# Side-Chain Changes in a Nanobody against a Putative Transcriptional Regulator

The target is a putative transcriptional regulator from Thermoanaerobacteraceae, possibly a single domain of it.

Target sequence: MKNTKRINLIRIRKNNGLKVKDIANLLGISMSHYYKIEEGIRNPNLETSIKLSKILGSTIEELFSIDKLDDSSQKAV

Starting nanobody sequence: QVQLQESGGGLVQAGGSLRLSCAASGSTSNIYRRGWYRQAPGKQRELVAHSDRDGFPLYADSVKGRFTISRDNAKNTVYLQMNSLKPEDTAVYYCNAISKIGSYDRERYWGQGTQVTVSS

Modelled complex:
Amino acid sequence: MKNTKRINLIRIRKNNGLKVKDIANLLGISMSHYYKIEEGIRNPNLETSIKLSKILGSTIEELFSIDKLDDSSQKAV
Amino acid sequence: QVQLQESGGGLVQAGGSLRLSCAASGSTSNIYRRGWYRQAPGKQRELVAHSDRDGFPLYADSVKGRFTISRDNAKNTVYLQMNSLKPEDTAVYYCNAISKIGSYDRERYWGQGTQVTVSS
């Protein structure tokens, strides 16, 4: 089964120069837990989402919106 | 462009304290994150502390309770107060700044590094 990978979150983290180890440590969660969030297997709770927004300099929408290339009409989220 | 200059490193005995400074100059208006990283010889660079503007300082577990990040906006300077230093804290410390240049794009800036050596 394939979950929706969070491509925007991953791109923004890498452009911040943060390894998974670094961001997981800043969030106070395990690397495995954080990796599952990036892979779309797990949803962040509100506290984690707010911390990510501050750490990465992005809105929650920028980090977690679904931007699928199979339908361009869905870009208005 | 942003230039970062660290200062305040040096040699200190275990249990001692140091305060690092990182002054930023240039086009700093889009900087939203300032942090400190460190790299010991033969090891990967690791994040030590991060600060967004003023409301959310985060620390690596290895330094939590011993290190404090703070800043002076008038001097465009970020500080790392390092207390209860241990030999394992010995590293080159780099300050870091990140600016937002688009929804997904970032510009990362690094200082040249300052050596911290903690003798036993």

All structures and outcomes below are computed, and no assay has tested any of them. Residues are numbered sequentially along each chain, not by an antibody scheme.

## 1. Asp52 and Arg108

When introduced into this binder, p.Asp52Glu together with p.Arg108Lys is predicted to have essentially no effect on binding to the target. Asp52, in CDR2, lies against target Lys54, and Glu52 does the same. Arg108, in CDR3, packs against target Asn16 and Gly17, whereas Lys108 makes only light contact there. Both changes preserve charge, which may be why the balance hardly moves. The parent remains the starting design.

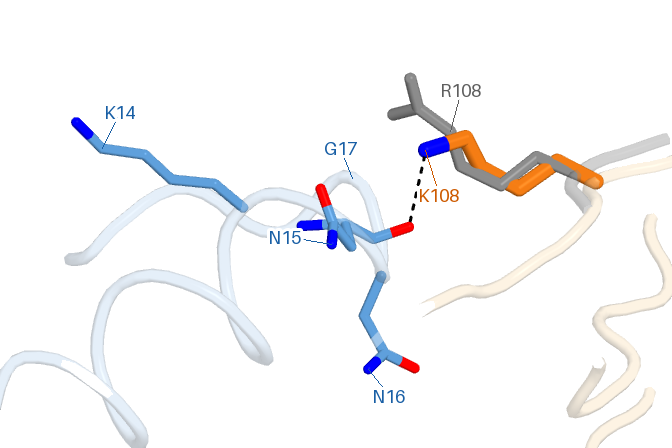
Close-up of p.Arg108Lys with target Lys14, Asn15, Asn16 and Gly17; the old side chain is gray, the new one orange and the target's residues blue. Here and below, any dashes link polar atoms that lie close in one sampled model; the text goes by what most predictions agree on, which may be fewer bonds.

## 2. Ser103 and Asp105

If p.Ser103Gly and p.Asp105Tyr are applied to the binder, binding is predicted to go down. Both residues are in CDR3. In the parent, Ser103 hydrogen-bonds to target Glu62 and Asp105 forms a salt bridge with target Arg11. The candidate's modelled complex is too uncertain to show what replaces them. Glycine has no side chain to offer Glu62, and tyrosine has no negative charge for Arg11, so losing both interactions is a plausible cause. The parent is kept.

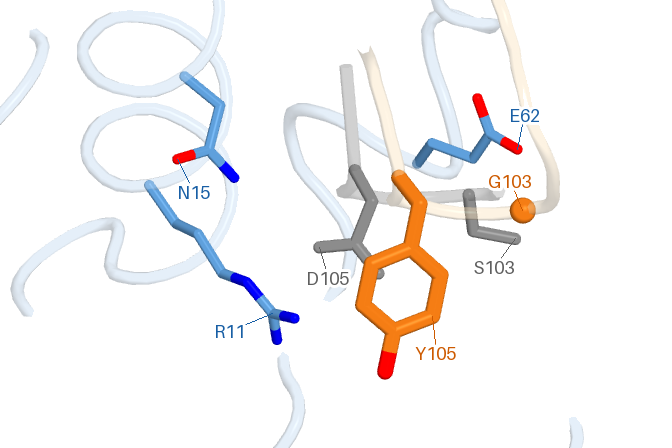
Close-up of p.Ser103Gly and p.Asp105Tyr, laid onto the earlier design's pose, with target Arg11, Asn15 and Glu62.

## 3. Gly55 and Arg106

The pair p.Gly55Asn and p.Arg106Ala weakens binding to the target, according to the prediction. Gly55, in CDR2, has no steady target contact in the parent. Arg106, in CDR3, is far busier: it packs on target Asn15, and its side chain hydrogen-bonds to Ser58 and to the backbone of Leu56 and Gly57. Alanine cannot form those side-chain hydrogen bonds, which probably matters, although the candidate's pose is unreliable and p.Gly55Asn was not tested alone. The parent is unchanged.

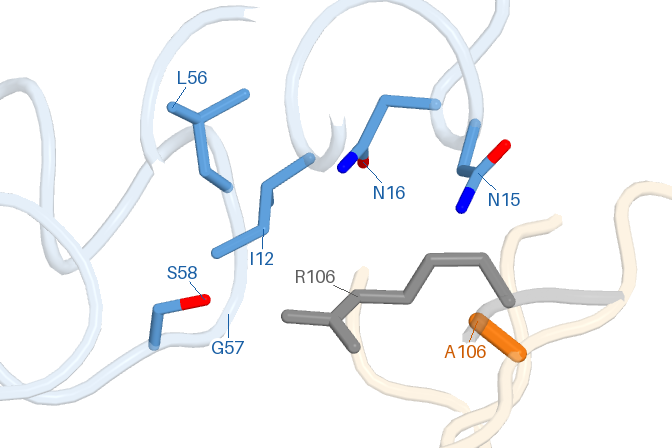
Close-up of p.Arg106Ala, laid onto the earlier design's pose, with target Ile12, Asn15, Asn16, Leu56, Gly57 and Ser58.

## 4. Phe56 and Ser103

Consider p.Phe56Asp with p.Ser103Arg, which is predicted to improve binding. In CDR2, Phe56 packs on target Lys54; Asp56 forms a salt bridge with that lysine instead. In CDR3, Ser103 gives up its hydrogen bond to target Glu62, while Arg103 packs on Glu62 and forms a salt bridge with neighbouring Glu61. Each new side chain carries a charge opposite to its target partner, a likely source of the gain, though the two contributions cannot be separated. Both changes are carried forward, and this candidate becomes the parent.

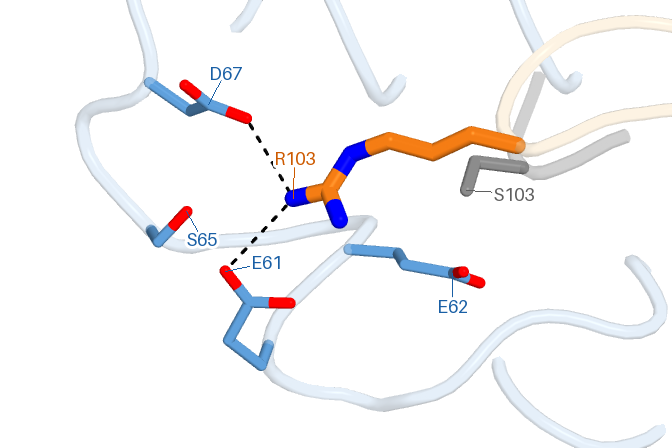
Close-up of p.Ser103Arg with target Glu61, Glu62, Ser65 and Asp67.

## 5. Arg33 and Ile98

In the model, p.Arg33Leu combined with p.Ile98Val appears to compromise binding. Arg33, in CDR1, hydrogen-bonds through its side chain to target Asn16 and to the backbone of Ile55. Leu33 keeps only a light touch on Ile55. In CDR3, residue 98 makes slight contact with Asn16 both before and after the change. Leucine cannot hydrogen-bond through its side chain, so the loss at position 33 may contribute. The parent stays in place.

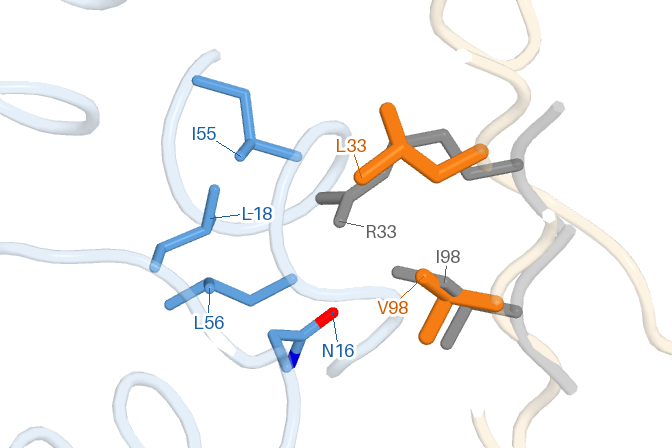
Close-up of p.Arg33Leu and p.Ile98Val with target Asn16, Leu18, Ile55 and Leu56.

## 6. Arg33 and Asp52

Note: p.Arg33Leu with p.Asp52Tyr is expected to weaken the complex with the target. Leu33 again forfeits the hydrogen bonds to target Asn16 and the Ile55 backbone. In CDR2, Asp52 only grazes target Lys54, whereas Tyr52 packs on Ile55. Elsewhere, binder Asp56 loses its salt bridge with Lys54. The extra packing from tyrosine presumably fails to repay the lost polar interactions. The parent is retained.

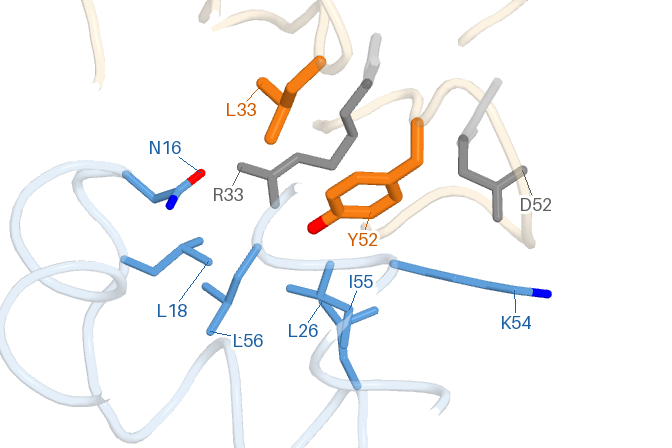
Close-up of p.Arg33Leu and p.Asp52Tyr with target Asn16, Leu18, Leu26, Lys54, Ile55 and Leu56.

## 7. Tyr32 and Asp52

When introduced into this binder, p.Tyr32Trp plus p.Asp52Met is predicted to impair binding to the target. Tyr32, in CDR1, packs on target Leu56 and Gly57 and hydrogen-bonds to Asn16 and the backbone of Leu56. Trp32 packs on Ile55, Leu56 and Gly57 without those hydrogen bonds. Met52 touches Lys54 as lightly as Asp52 does. The Asp56–Lys54 salt bridge also disappears, and Arg103 switches its salt bridge from Glu61 to Glu62. The added hydrophobic packing probably does not offset the polar losses. The parent is unaltered.

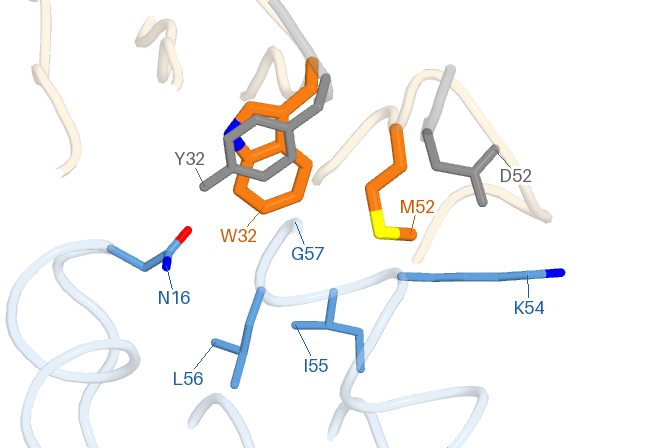
Close-up of p.Tyr32Trp and p.Asp52Met with target Asn16, Lys54, Ile55, Leu56 and Gly57.

## 8. Tyr32, Arg33 and Leu58

If p.Tyr32Asn, p.Arg33Leu and p.Leu58Phe are applied together, binding is predicted to go up. In CDR1, Tyr32 and Arg33 lose their hydrogen bonds; Asn32 merely touches target Gly57, but Leu33 now packs on Leu56 and Gly57. In CDR2, Leu58 packs on Leu26 and Ile55, while Phe58 also reaches Lys51 and Lys54. Binder His50 gains a side-chain hydrogen bond to the Ile55 backbone. Greater hydrophobic coverage may outweigh the polar losses, but no single change can claim the credit. All three are carried forward in the new parent.

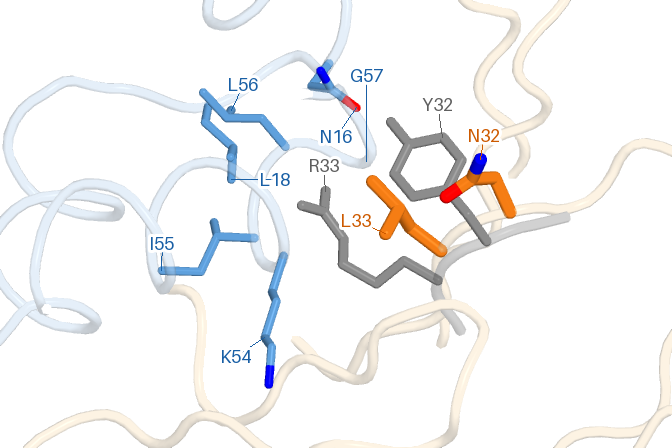
Close-up of p.Arg33Leu and p.Tyr32Asn with target Asn16, Leu18, Lys54, Ile55, Leu56 and Gly57.

## 9. Asp52 and Ile98

The combination p.Asp52Phe and p.Ile98Leu weakens binding to the target, and by a large margin, in the prediction. Asp52 packs on target Lys54; Phe52 turns to Leu26 and Ile55. Residue 98 packs on Asn16 in either form. The binder also shifts on the target, costing Leu33 its packing on Leu56 and framework Leu47 its packing on Asp22 and Leu26. A bulky aromatic at position 52 may disturb the neighbouring hydrophobic contacts. The parent does not change.

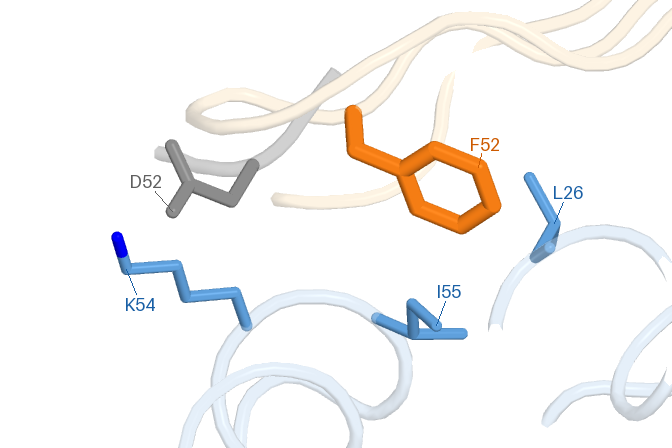
Close-up of p.Asp52Phe with target Leu26, Lys54 and Ile55.

## 10. Leu33 and Lys100

Consider p.Leu33Thr with p.Lys100Arg, which is predicted to worsen binding. Leu33 packs on target Leu56 and Gly57, but Thr33 only skims Asn16, Lys54 and Ile55. In CDR3, Arg100 preserves the salt bridge that Lys100 makes with Glu62 and adds a side-chain hydrogen bond to the Gly57 backbone. Threonine is smaller and more polar than leucine, so weaker packing at position 33 is a reasonable suspect. The parent holds.

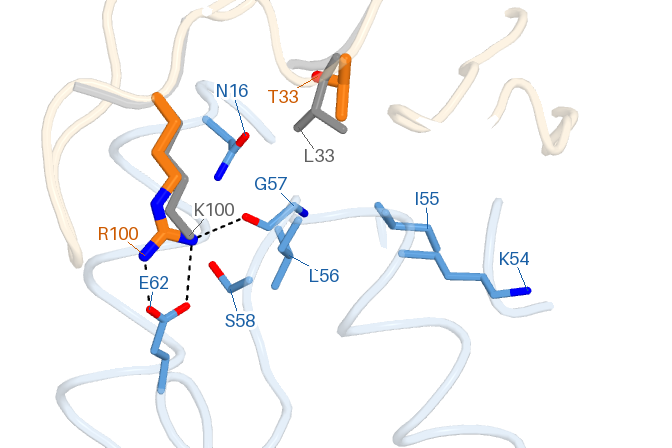
Close-up of p.Leu33Thr and p.Lys100Arg with target Asn16, Lys54, Ile55, Leu56, Gly57, Ser58 and Glu62.

## 11. Tyr104 and Asp105

In the model, p.Tyr104Trp with p.Asp105Glu appears to compromise binding severely. Both residues are in CDR3. Trp104 keeps the packing of Tyr104 on target Asn8, Arg11 and Ile12, as well as the hydrogen bond from the binder's backbone to Asn15. Glu105 even forms a salt bridge with Arg11, which Asp105 only brushes in this parent. These contacts do not explain the large predicted loss. The parent is kept.

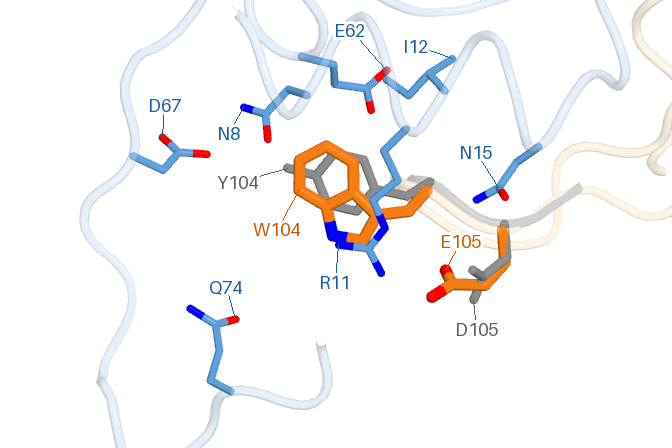
Close-up of p.Tyr104Trp and p.Asp105Glu with target Asn8, Arg11, Ile12, Asn15, Glu62, Asp67 and Gln74.

## 12. Asn32 and Arg103

Note: p.Asn32Leu with p.Arg103Leu is expected to weaken the complex with the target greatly. Asn32 has only a slight contact with target Gly57, whereas Arg103 forms a salt bridge with Glu61 and packs on Glu62. No trustworthy pose emerges for the candidate. Leucine has no positive charge to pair with these acidic residues, a probable factor in the loss, though the changes were made together. The parent stands.

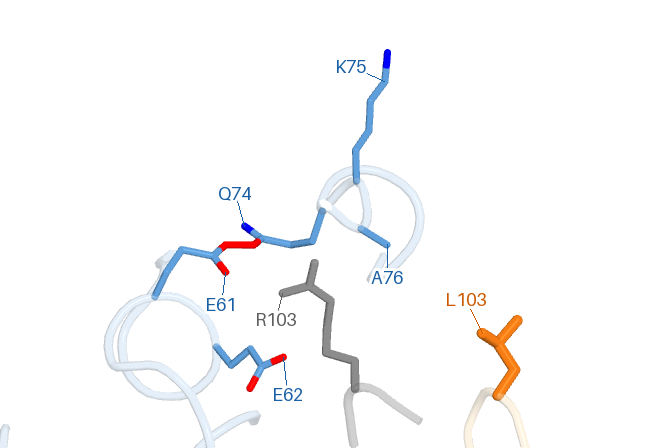
Close-up of p.Arg103Leu, laid onto the earlier design's pose, with target Glu61, Glu62, Gln74, Lys75 and Ala76.

## 13. Leu33, Asp105 and Arg106

When introduced into this binder, p.Leu33Phe, p.Asp105Ile and p.Arg106Asn are together predicted to impair binding to the target by a wide margin. In the parent, Leu33 packs on target Leu56 and Gly57, and Asp105 lightly touches Arg11 and Asn15. Arg106 packs on Asn15 and Asn16 and hydrogen-bonds to Ser58 and the backbone of Leu56 and Gly57. The new contacts cannot be read with confidence. Asparagine's shorter side chain may not span the sites arginine reaches, but the blame remains shared. The parent is unchanged.

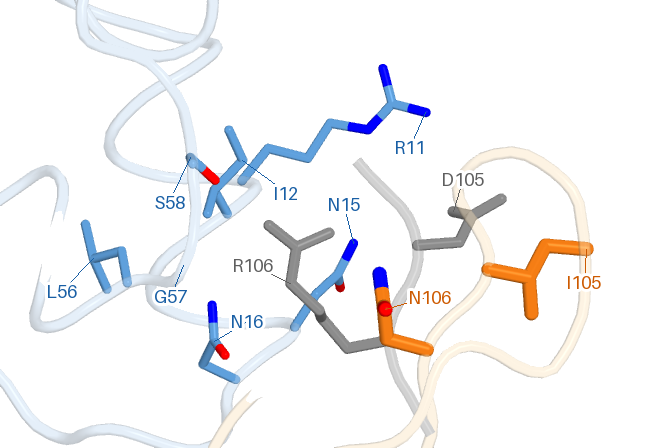
Close-up of p.Arg106Asn and p.Asp105Ile, laid onto the earlier design's pose, with target Arg11, Ile12, Asn15, Asn16, Leu56, Gly57 and Ser58.

## 14. Asp52, Arg106 and Arg108

If p.Asp52Trp, p.Arg106Tyr and p.Arg108Gln are applied to the binder, binding is predicted to go down sharply. Trp52 leaves target Lys54 for Ile55. Tyr106 retains arginine's hydrogen bonds to Ser58 and the backbone of Leu56 and Gly57, while Gln108 contacts Asn16 and Gly17 more weakly than Arg108. The binder shifts, and Leu33 loses its packing on Leu56 and Gly57. The bulk of tryptophan may contribute to that displacement. The parent remains.

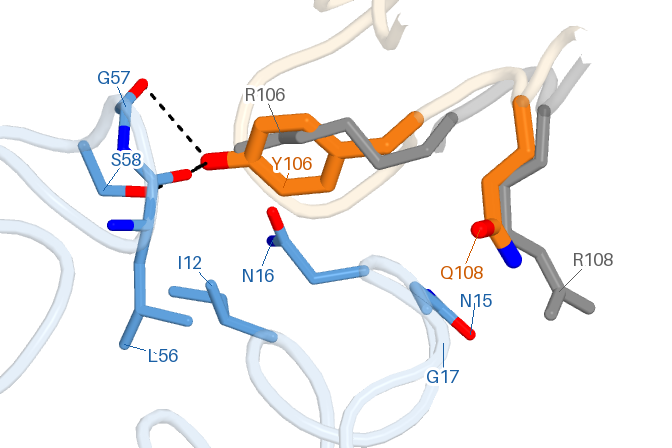
Close-up of p.Arg106Tyr and p.Arg108Gln with target Ile12, Asn15, Asn16, Gly17, Leu56, Gly57 and Ser58.

## 15. Ile98, Lys100 and Arg108

The trio p.Ile98Val, p.Lys100Arg and p.Arg108Ala weakens binding to the target, as predicted. Val98 still packs on target Asn16, and Arg100 still forms its salt bridge with Glu62. Ala108, however, barely meets Asn15 and Asn16, where Arg108 packed on Asn16 and Gly17. Alanine's small side chain offers less surface, a possible reason for the loss despite new salt bridges from binder Asp105 and Arg106. The parent carries on.

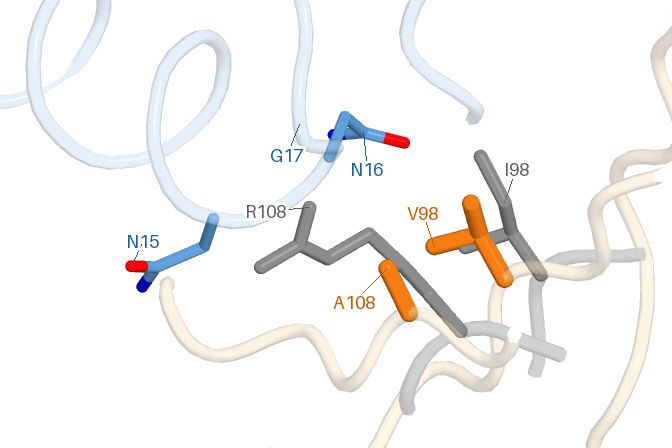
Close-up of p.Arg108Ala and p.Ile98Val with target Asn15, Asn16 and Gly17.

## 16. Asp52 and Tyr104

Consider p.Asp52Asn with p.Tyr104Phe, which is predicted to improve binding. Asp52 packs on target Lys54; Asn52 instead hydrogen-bonds through its side chain to that residue's backbone. Phe104 reproduces Tyr104's packing on Asn8, Arg11 and Ile12 and its backbone hydrogen bond to Asn15, suggesting that the tyrosine hydroxyl is dispensable. The salt bridges from Asp56 to Lys54 and from Arg103 to Glu61 vanish, though Asp56 still packs on Lys54 and Arg103 gains a hydrogen bond to the Glu62 backbone. Both changes are carried forward, giving a new parent.

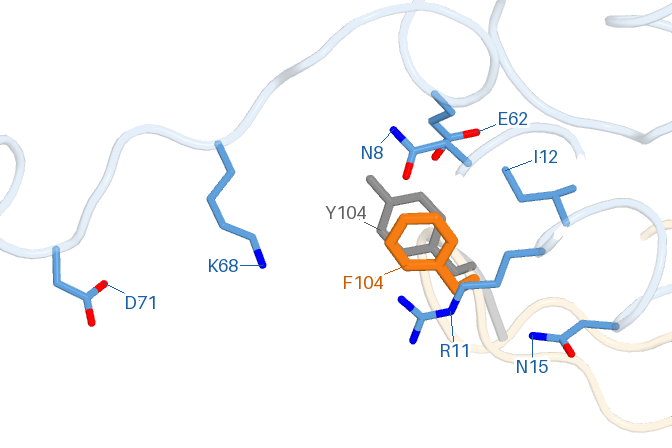
Close-up of p.Tyr104Phe with target Asn8, Arg11, Ile12, Asn15, Glu62, Lys68 and Asp71.

## 17. Asp56 and Phe58

In the model, p.Asp56Lys with p.Phe58Leu appears to compromise binding severely. Asp56 packs on target Lys54, but Lys56 finds no steady partner. Phe58 packs on Leu26, Lys54 and Ile55, whereas Leu58 packs only on Asn25. Lysine at position 56 would face a target lysine of like charge, which probably hurts, and the smaller Leu58 may add to the loss. The parent is retained.

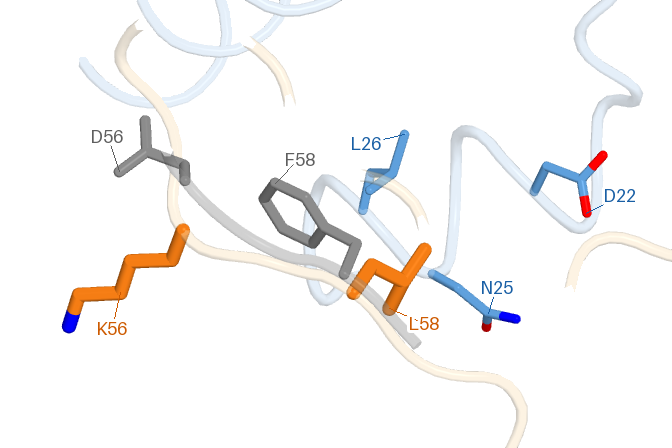
Close-up of p.Phe58Leu and p.Asp56Lys, with the old binder laid onto the new pose, and target Asp22, Asn25 and Leu26.

## The overall best candidate

The last parent is the overall best, and its predicted binding is far better than that of the starting design. It carries p.Tyr32Asn, p.Arg33Leu, p.Asp52Asn, p.Phe56Asp, p.Leu58Phe, p.Ser103Arg and p.Tyr104Phe.

Final nanobody sequence: QVQLQESGGGLVQAGGSLRLSCAASGSTSNINLRGWYRQAPGKQRELVAHSNRDGDPFYADSVKGRFTISRDNAKNTVYLQMNSLKPEDTAVYYCNAISKIGRFDRERYWGQGTQVTVSS

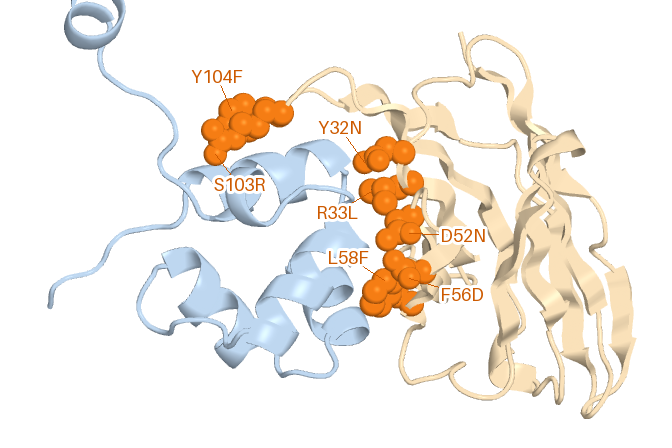
The whole final complex, with the target pale blue, the binder pale orange and the side chains that differ from the start shown as orange spheres.

## What this target wants from a binder

The predictions favor a hydrophobic centre flanked by matched polar and charged contacts. Against target Leu26, Ile55 and Leu56, they favor Phe58 and Leu33. Leu33 succeeds only alongside Asn32 and Phe58; threonine and phenylalanine at position 33 both appear in weaker combinations.

Near target Lys54, a small polar residue suits position 52: Asn52 is in the best design, while Tyr, Met, Phe and Trp all accompany losses. Position 56 favors Asp and probably disfavors lysine.

In CDR3, Arg103 and Lys100 suit the acidic Glu61–Glu62 region. An aromatic residue at position 104 covers Asn8, Arg11 and Ile12; Phe and Tyr both serve, whereas Trp appears only in a much weaker pair. Arg106 is best left alone, since Ala, Asn and Tyr all coincide with losses. Arg108 is also worth keeping: lysine looks tolerable, but Gln and Ala occur in weaker candidates.

The things to avoid are therefore bulk at position 52, positive charge at 56 and loss of the arginines at 103 and 106. Because every candidate combines changes, these remain predicted preferences rather than isolated effects.